The target is an LpdD-like chaperone-like domain-containing protein from Bacillota.

Target sequence: MINLIEKQIVLLDRIVQVSVCRTECGIQVLIAGGDRSHIGAVSIVDEKSNLISHVFEGHKDHVISDRWAVKLYERFLVPVVVSAGIHYDKITPDGIKTVIEEIEKLLEEVMAYE

Starting minibinder sequence: NELIEKSEELIEEIEIFLDLAESNDDFEYNEIYKELKEVLKKLKEAYEKSKEGDYESLEKYYEKAIEVMERLLEIN

All structures and binding effects described here are predicted by computation, and none has been measured.

## Variant 1: Glu12Asp

Swapping Glu12 for aspartate in the binder's first helix leaves computed binding about where it was. The side chain keeps its negative charge, loses one methylene and still rests against target Val63. That contact appears to tolerate either length, and the starting design remains the incumbent.

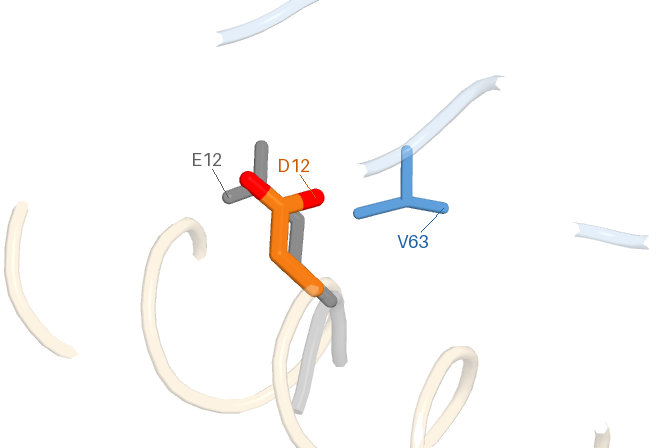
Glu12Asp beside target Val63, with the old side chain in gray, the new one in orange and the target in blue. Here and below, any dashes link polar atoms that lie close in one sampled model; some don't hold up in repeat predictions, and the text doesn't count them.

## Variant 2: Asp26Ser

Asp26Ser, in a binder loop, is predicted to bind worse. Neither residue touches the target steadily, so the effect is presumably indirect, perhaps through the shape of the loop. Binder Phe17, Ser23 and Asn24 lose contact with target Lys97, Asp89 and Lys90, respectively. However, salt bridges also form to target Arg67 and Lys60, so the contacts give no clear explanation. Asp26 stays.

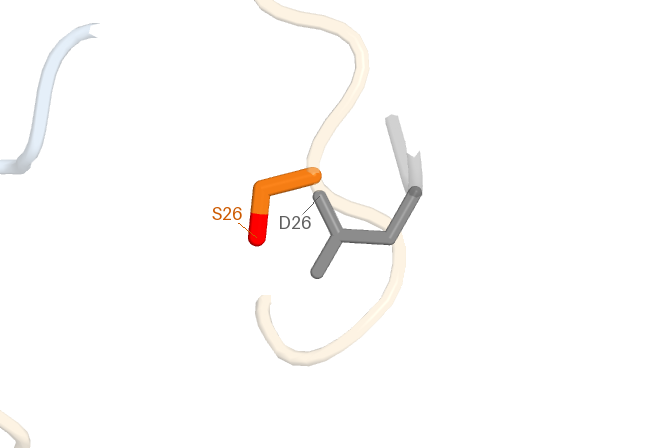
Asp26Ser, with no target residue near enough to be drawn.

## Variant 3: Asn24Gly

Computed binding goes down with Asn24Gly, just past the binder's first helix. Asparagine lies against target Lys90 and hydrogen-bonds to the backbone of target Ile91. Glycine instead makes a backbone-to-backbone hydrogen bond with Tyr88 in the same target loop, while binder Asn76 loses its bond to target Asp94. The new bond probably cannot make up for a missing side chain and a looser loop, and the swap is dropped.

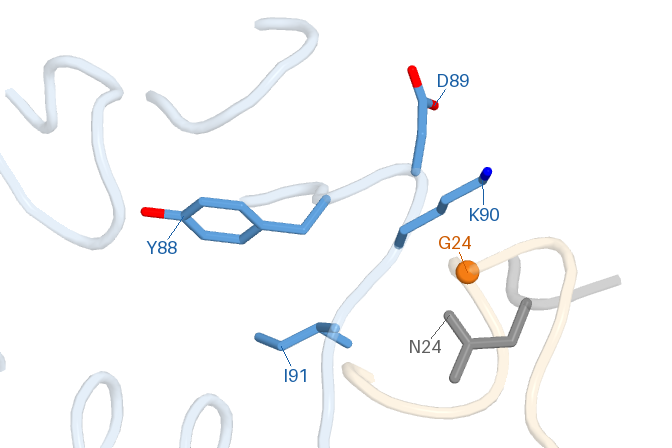
Asn24Gly next to target Tyr88, Asp89, Lys90 and Ile91.

## Variant 4: Asp19Met

Asp19Met, in the first helix, is predicted to stabilize the complex. The aspartate touches target His59 and Lys60 and hydrogen-bonds to the Lys60 backbone, but it also holds a negative charge close to target Asp61. Methionine gives up that bond and lies along target Lys60, Asp61, Val63 and Ile64. The gain plausibly comes from removing repulsion and covering a nonpolar part of this target helix.

Elsewhere, binder Glu12 trades target Val63 for a salt bridge with Arg67, and binder Glu13 and Glu22 pick up target Ile100 and Lys60, respectively. This variant becomes the incumbent, and Met19 is carried forward.

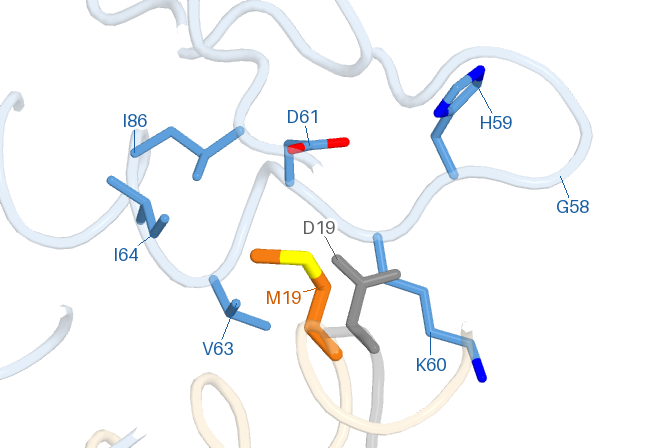
Asp19Met among target residues including His59, Lys60, Asp61, Val63 and Ile64.

## Variant 5: Asn24Gly with Met19

On the new incumbent, Asn24Gly is again predicted to bind worse. Here asparagine both touches target Ile91 and hydrogen-bonds to its backbone, whereas glycine makes no lasting contact. A loss in both backgrounds suggests that the side chain helps fasten the binder to this target loop. Asn24 is retained.

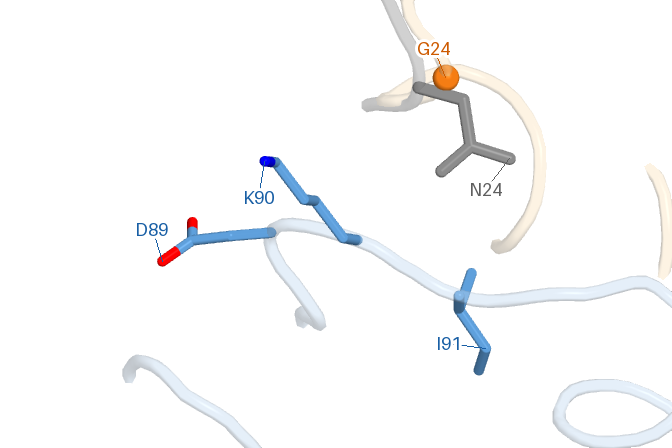
Asn24Gly facing target Asp89, Lys90 and Ile91.

## Variant 6: Leu73Val

Leu73Val, in the binder's third helix, makes little difference to predicted binding. Leucine spans target Pro93 and Lys97, while the shorter valine reaches only Lys97. Binder Asn76 also eases away from target Asp94, but binder Glu9 gains salt bridges with target Arg67 and Lys71. These changes may roughly cancel, and the incumbent keeps its leucine.

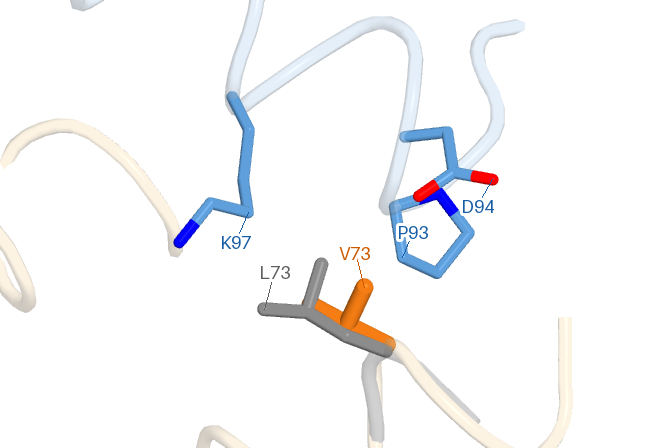
Leu73Val near target Pro93, Asp94 and Lys97.

## Variant 7: Leu20His

With Leu20His in its first helix, the design is far less likely to bind, by the model. Leucine nestles against target Ile96 and Val99, a nonpolar patch on a helix. The histidine variant cannot be placed reliably on the target, so its contacts are unknown. A flat, polar ring is probably a poor substitute for an aliphatic side chain here, and Leu20 stays.

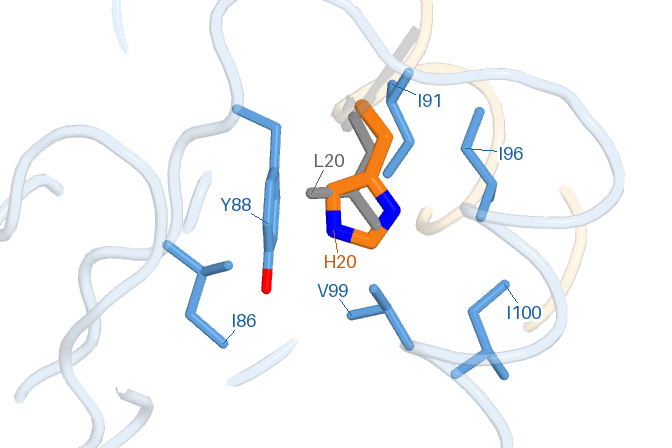
Leu20His laid onto the earlier design's pose, with target Ile86, Tyr88, Ile91, Ile96, Val99 and Ile100.

## Variant 8: Ile16Tyr

Ile16Tyr, also in the first helix, is predicted to destabilize the complex severely. Isoleucine bridges two target helices, touching Val63 and Ile64 on one and Ile100 on the other. Tyrosine keeps these partners and adds target Ile103, while binder Glu13 loses touch with Ile100. Despite its longer reach, the ring may be too bulky, or its hydroxyl too polar, for this space. The swap is discarded.

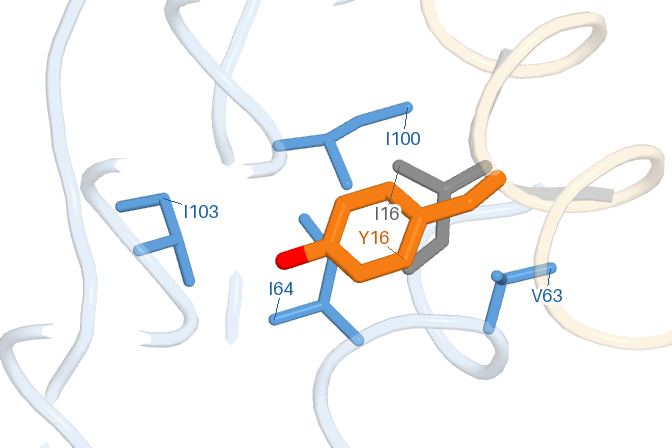
Ile16Tyr among target Val63, Ile64, Ile100 and Ile103.

## Variant 9: Ile16Val

Ile16Val is predicted to bind about as well as the incumbent. Valine is one carbon smaller but still nonpolar and beta-branched, and it meets the same target residues, Val63, Ile64 and Ile100. The site seems to accept a small trim much more readily than a large polar ring. With no clear gain, Ile16 remains.

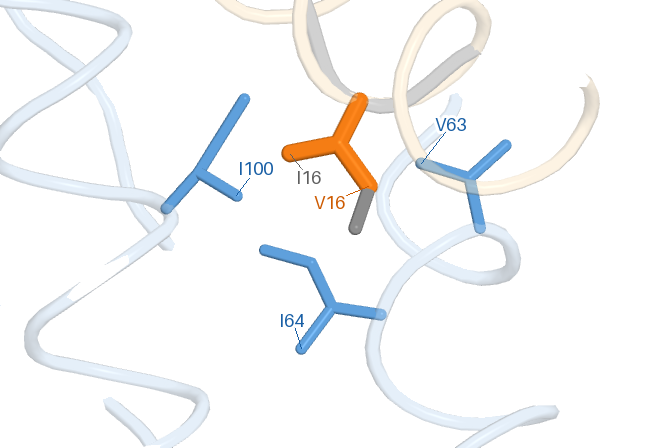
Ile16Val against target Val63, Ile64 and Ile100.

## Variant 10: Phe17Asn

Computed binding goes down sharply with Phe17Asn in the first helix. The phenyl ring covers target Pro93, Ile96 and Ile100, which run along one face of a helix. With asparagine, no dependable bound arrangement emerges. A small amide presumably cannot replace that broad hydrophobic cover, so the incumbent keeps Phe17.

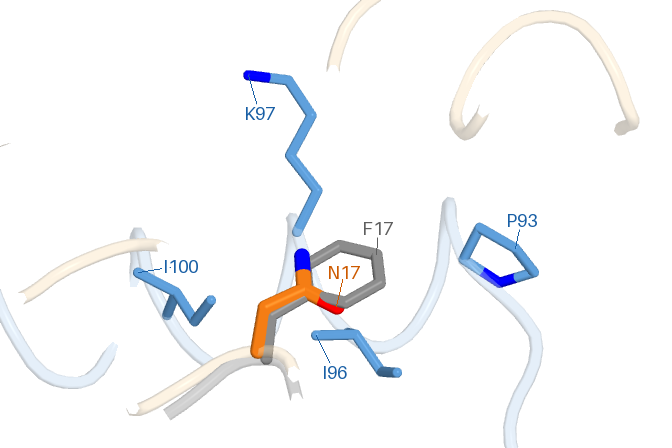
Phe17Asn with target Pro93, Ile96, Lys97 and Ile100.

## Variant 11: Asn76Thr

At the binder's C-terminus, Asn76Thr leaves the predicted stability of the complex essentially unchanged. Asparagine leans on target Asp94 and hydrogen-bonds to it. Threonine preserves a hydrogen bond to Asp94 and leans on target Pro93 instead. Either small polar residue appears to serve at this position, and the swap is not adopted.

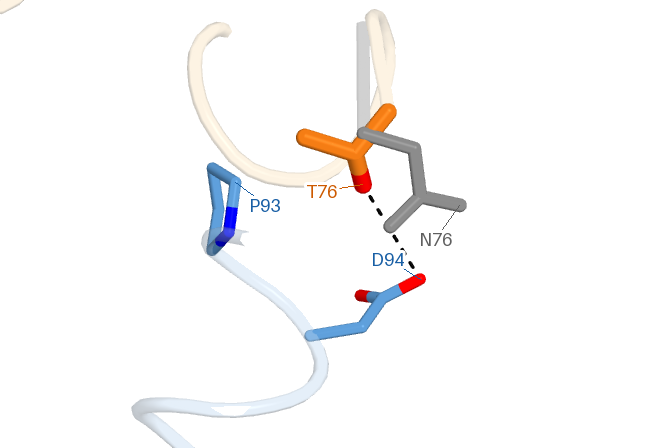
Asn76Thr beside target Pro93 and Asp94.

## Variant 12: Glu22Gly

Glu22Gly, near the end of the first helix, is predicted to bind much worse. Glutamate lies alongside target Lys60 and forms a salt bridge with it, and glycine does neither. Binder Ser23 also loses its hydrogen bond to the backbone of target Tyr88, and binder Asn24 no longer sits snugly on target Ile91. Glycine may fray the helix end and unsettle these neighbors, in addition to removing a charge pair. Glu22 is kept.

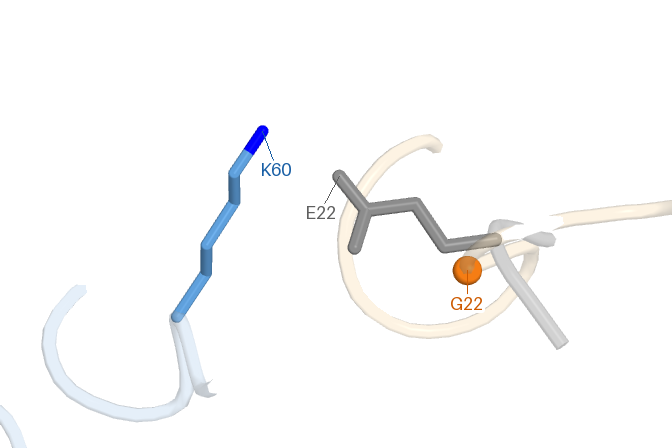
Glu22Gly opposite target Lys60.

## Variant 13: Ile16Glu

By the model, Ile16Glu makes binding far less likely. Glutamate still reaches target Val63 and Ile100 but misses Ile64, and binder Glu13 again loses target Ile100. The probable cost is taking a charged group out of water and placing it among nonpolar side chains. Together with the tyrosine and valine results, this points to a compact aliphatic residue here, and the incumbent stands.

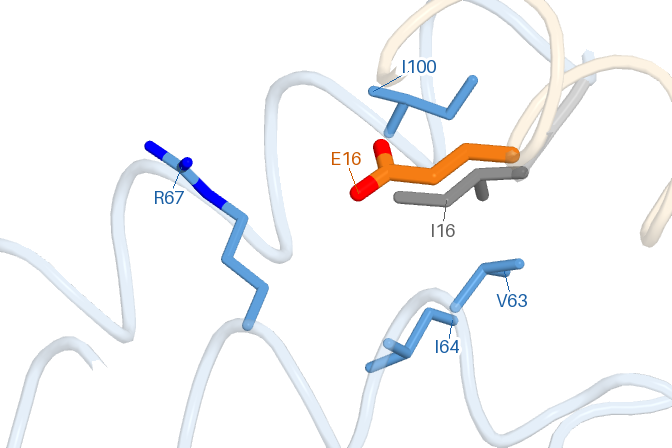
Ile16Glu among target Val63, Ile64, Arg67 and Ile100.

## Variant 14: Asn24Asp

The loop swap Asn24Asp is predicted to destabilize the complex. Aspartate has almost the same shape as asparagine, yet it loses the hydrogen bond to the backbone of target Ile91 and only grazes that residue and target Asp89. Its side chain lacks the amide's hydrogen-bond donor and brings a negative charge toward Asp89, either of which could account for the loss. The incumbent keeps asparagine.

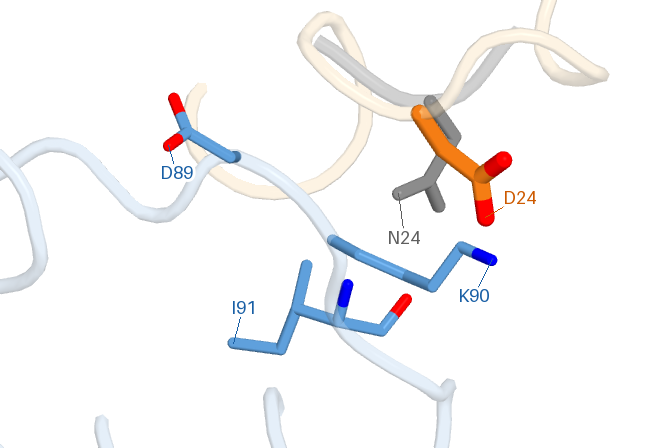
Asn24Asp next to target Asp89, Lys90 and Ile91.

## Variant 15: Met19Tyr

Met19Tyr, in the first helix, sends computed binding down. Tyrosine keeps contact with target Lys60, Asp61 and Val63, adds His59 and hydrogen-bonds to Asp61, but it loses Ile64. The original aspartate also misses target Ile64, so the flexible methionine's reach to that residue may matter more than a hydrogen bond. Met19 stays.

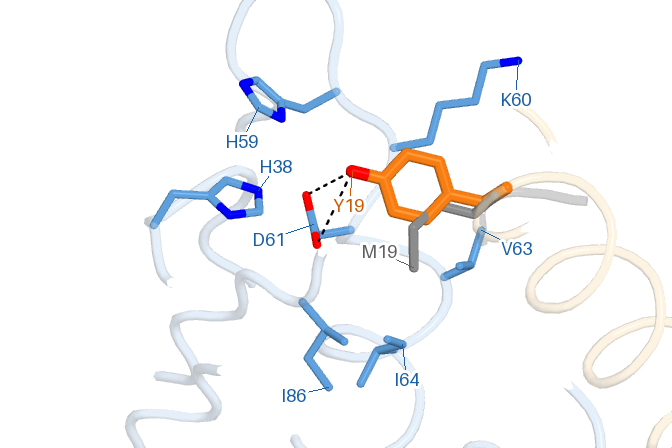
Met19Tyr with target residues including His59, Lys60, Asp61, Val63 and Ile64.

## Variant 16: Phe17Lys

Phe17Lys is predicted to bind far worse. The swap removes the ring that covers target Pro93, Ile96 and Ile100, and, as with asparagine, the variant's placement is too uncertain for contacts to be assigned. Since a long charged residue fares as poorly as a short neutral amide, this patch probably needs a large nonpolar surface. The swap is rejected.

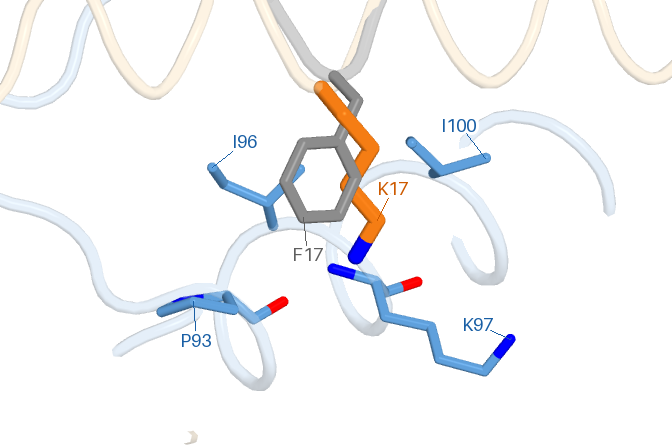
Phe17Lys laid onto the earlier design's pose, with target Pro93, Ile96, Lys97 and Ile100.

## Variant 17: Leu73Lys

Leu73Lys, in the third helix, leaves the design less likely to bind, by the model. Lysine keeps contact with target Lys97, but both it and binder Leu72 lose target Pro93, and binder Asn24 shifts from resting on target Ile91 to Lys90. Binder Glu9 gains salt bridges with target Arg67 and Lys71. Valine also gives up Pro93 without a net penalty, so the difference may lie in the positive charge beside Lys97 or in the wider disturbance. Leu73 remains.

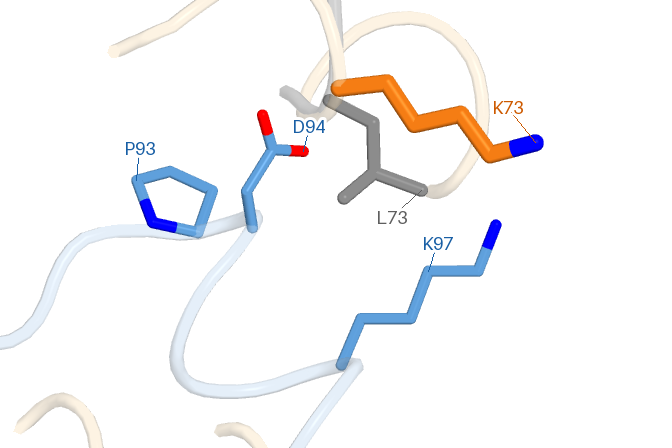
Leu73Lys near target Pro93, Asp94 and Lys97.

## Variant 18: Glu12Asp with Met19

Made on the incumbent that carries Met19, Glu12Asp is predicted to bind better. Aspartate keeps the salt bridge to target Arg67, and binder Glu9, a helical turn away, gains bridges to target Arg67 and Lys71, though it also comes near the like-charged target Glu104.

In variant 1, where this swap is neutral, position 12 touches target Val63 instead. Now that it pairs with Arg67, the shorter acid may leave room for Glu9 to share the arginine. The Glu9 bridges also appear in both Leu73 variants without a net gain, so they may be only part of the explanation. This variant becomes the incumbent.

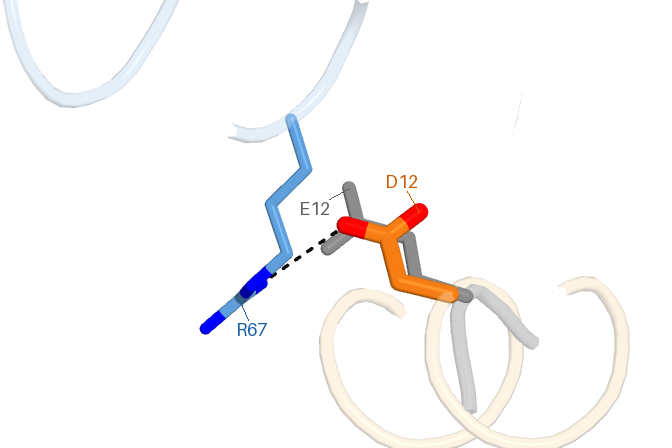
Glu12Asp beside target Arg67.

## The resulting design

The best design overall is Glu12Asp+Asp19Met. It is predicted to bind far better than the starting design, and its interface is modelled with confidence.

Final minibinder sequence: NELIEKSEELIDEIEIFLMLAESNDDFEYNEIYKELKEVLKKLKEAYEKSKEGDYESLEKYYEKAIEVMERLLEIN

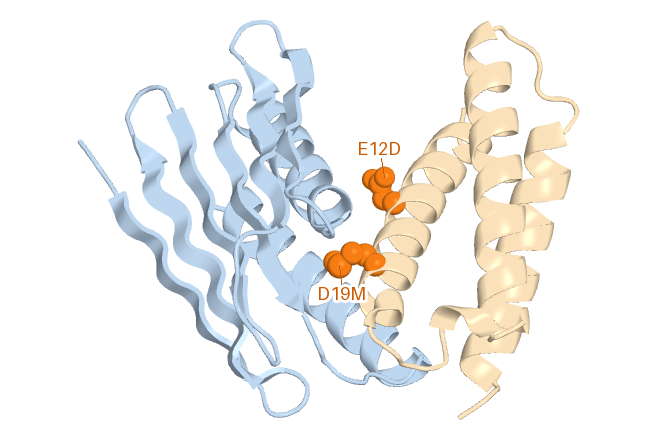
The whole final complex, with the target in pale blue, the binder in pale orange and the side chains changed by Glu12Asp+Asp19Met as orange spheres.

## What the target wants

The predictions favor a nonpolar face on the binder's first helix, set against target Val63 and Ile64 on one side and Pro93, Ile96, Val99 and Ile100 on the other. That face does best with isoleucine or valine at position 16, phenylalanine at 17, methionine at 19 and leucine at 20.

Around this core, they favor acidic residues matched to the target's positive charges: binder Glu9 with target Arg67 and Lys71, Asp12 with target Arg67, Glu13 with target Lys97, and Glu22 with target Lys60. Binder Ser23 and Asn24 supply hydrogen bonds to the target backbone at Tyr88 and Ile91. The roles of Glu9, Glu13 and Ser23 rest on modelled contacts alone, since no variant changes them. There is some latitude at binder position 73, which accepts leucine or valine, and at 76, which accepts asparagine or threonine.

The predictions argue most strongly against polar or charged residues at binder positions 16, 17 and 20, including the bulky tyrosine at 16, and against glycine at 22. They also disfavor aspartate or tyrosine at 19, glycine or aspartate at 24, and lysine at 73. Even Asp26, which makes no steady contact with the target, is predicted to serve better than serine.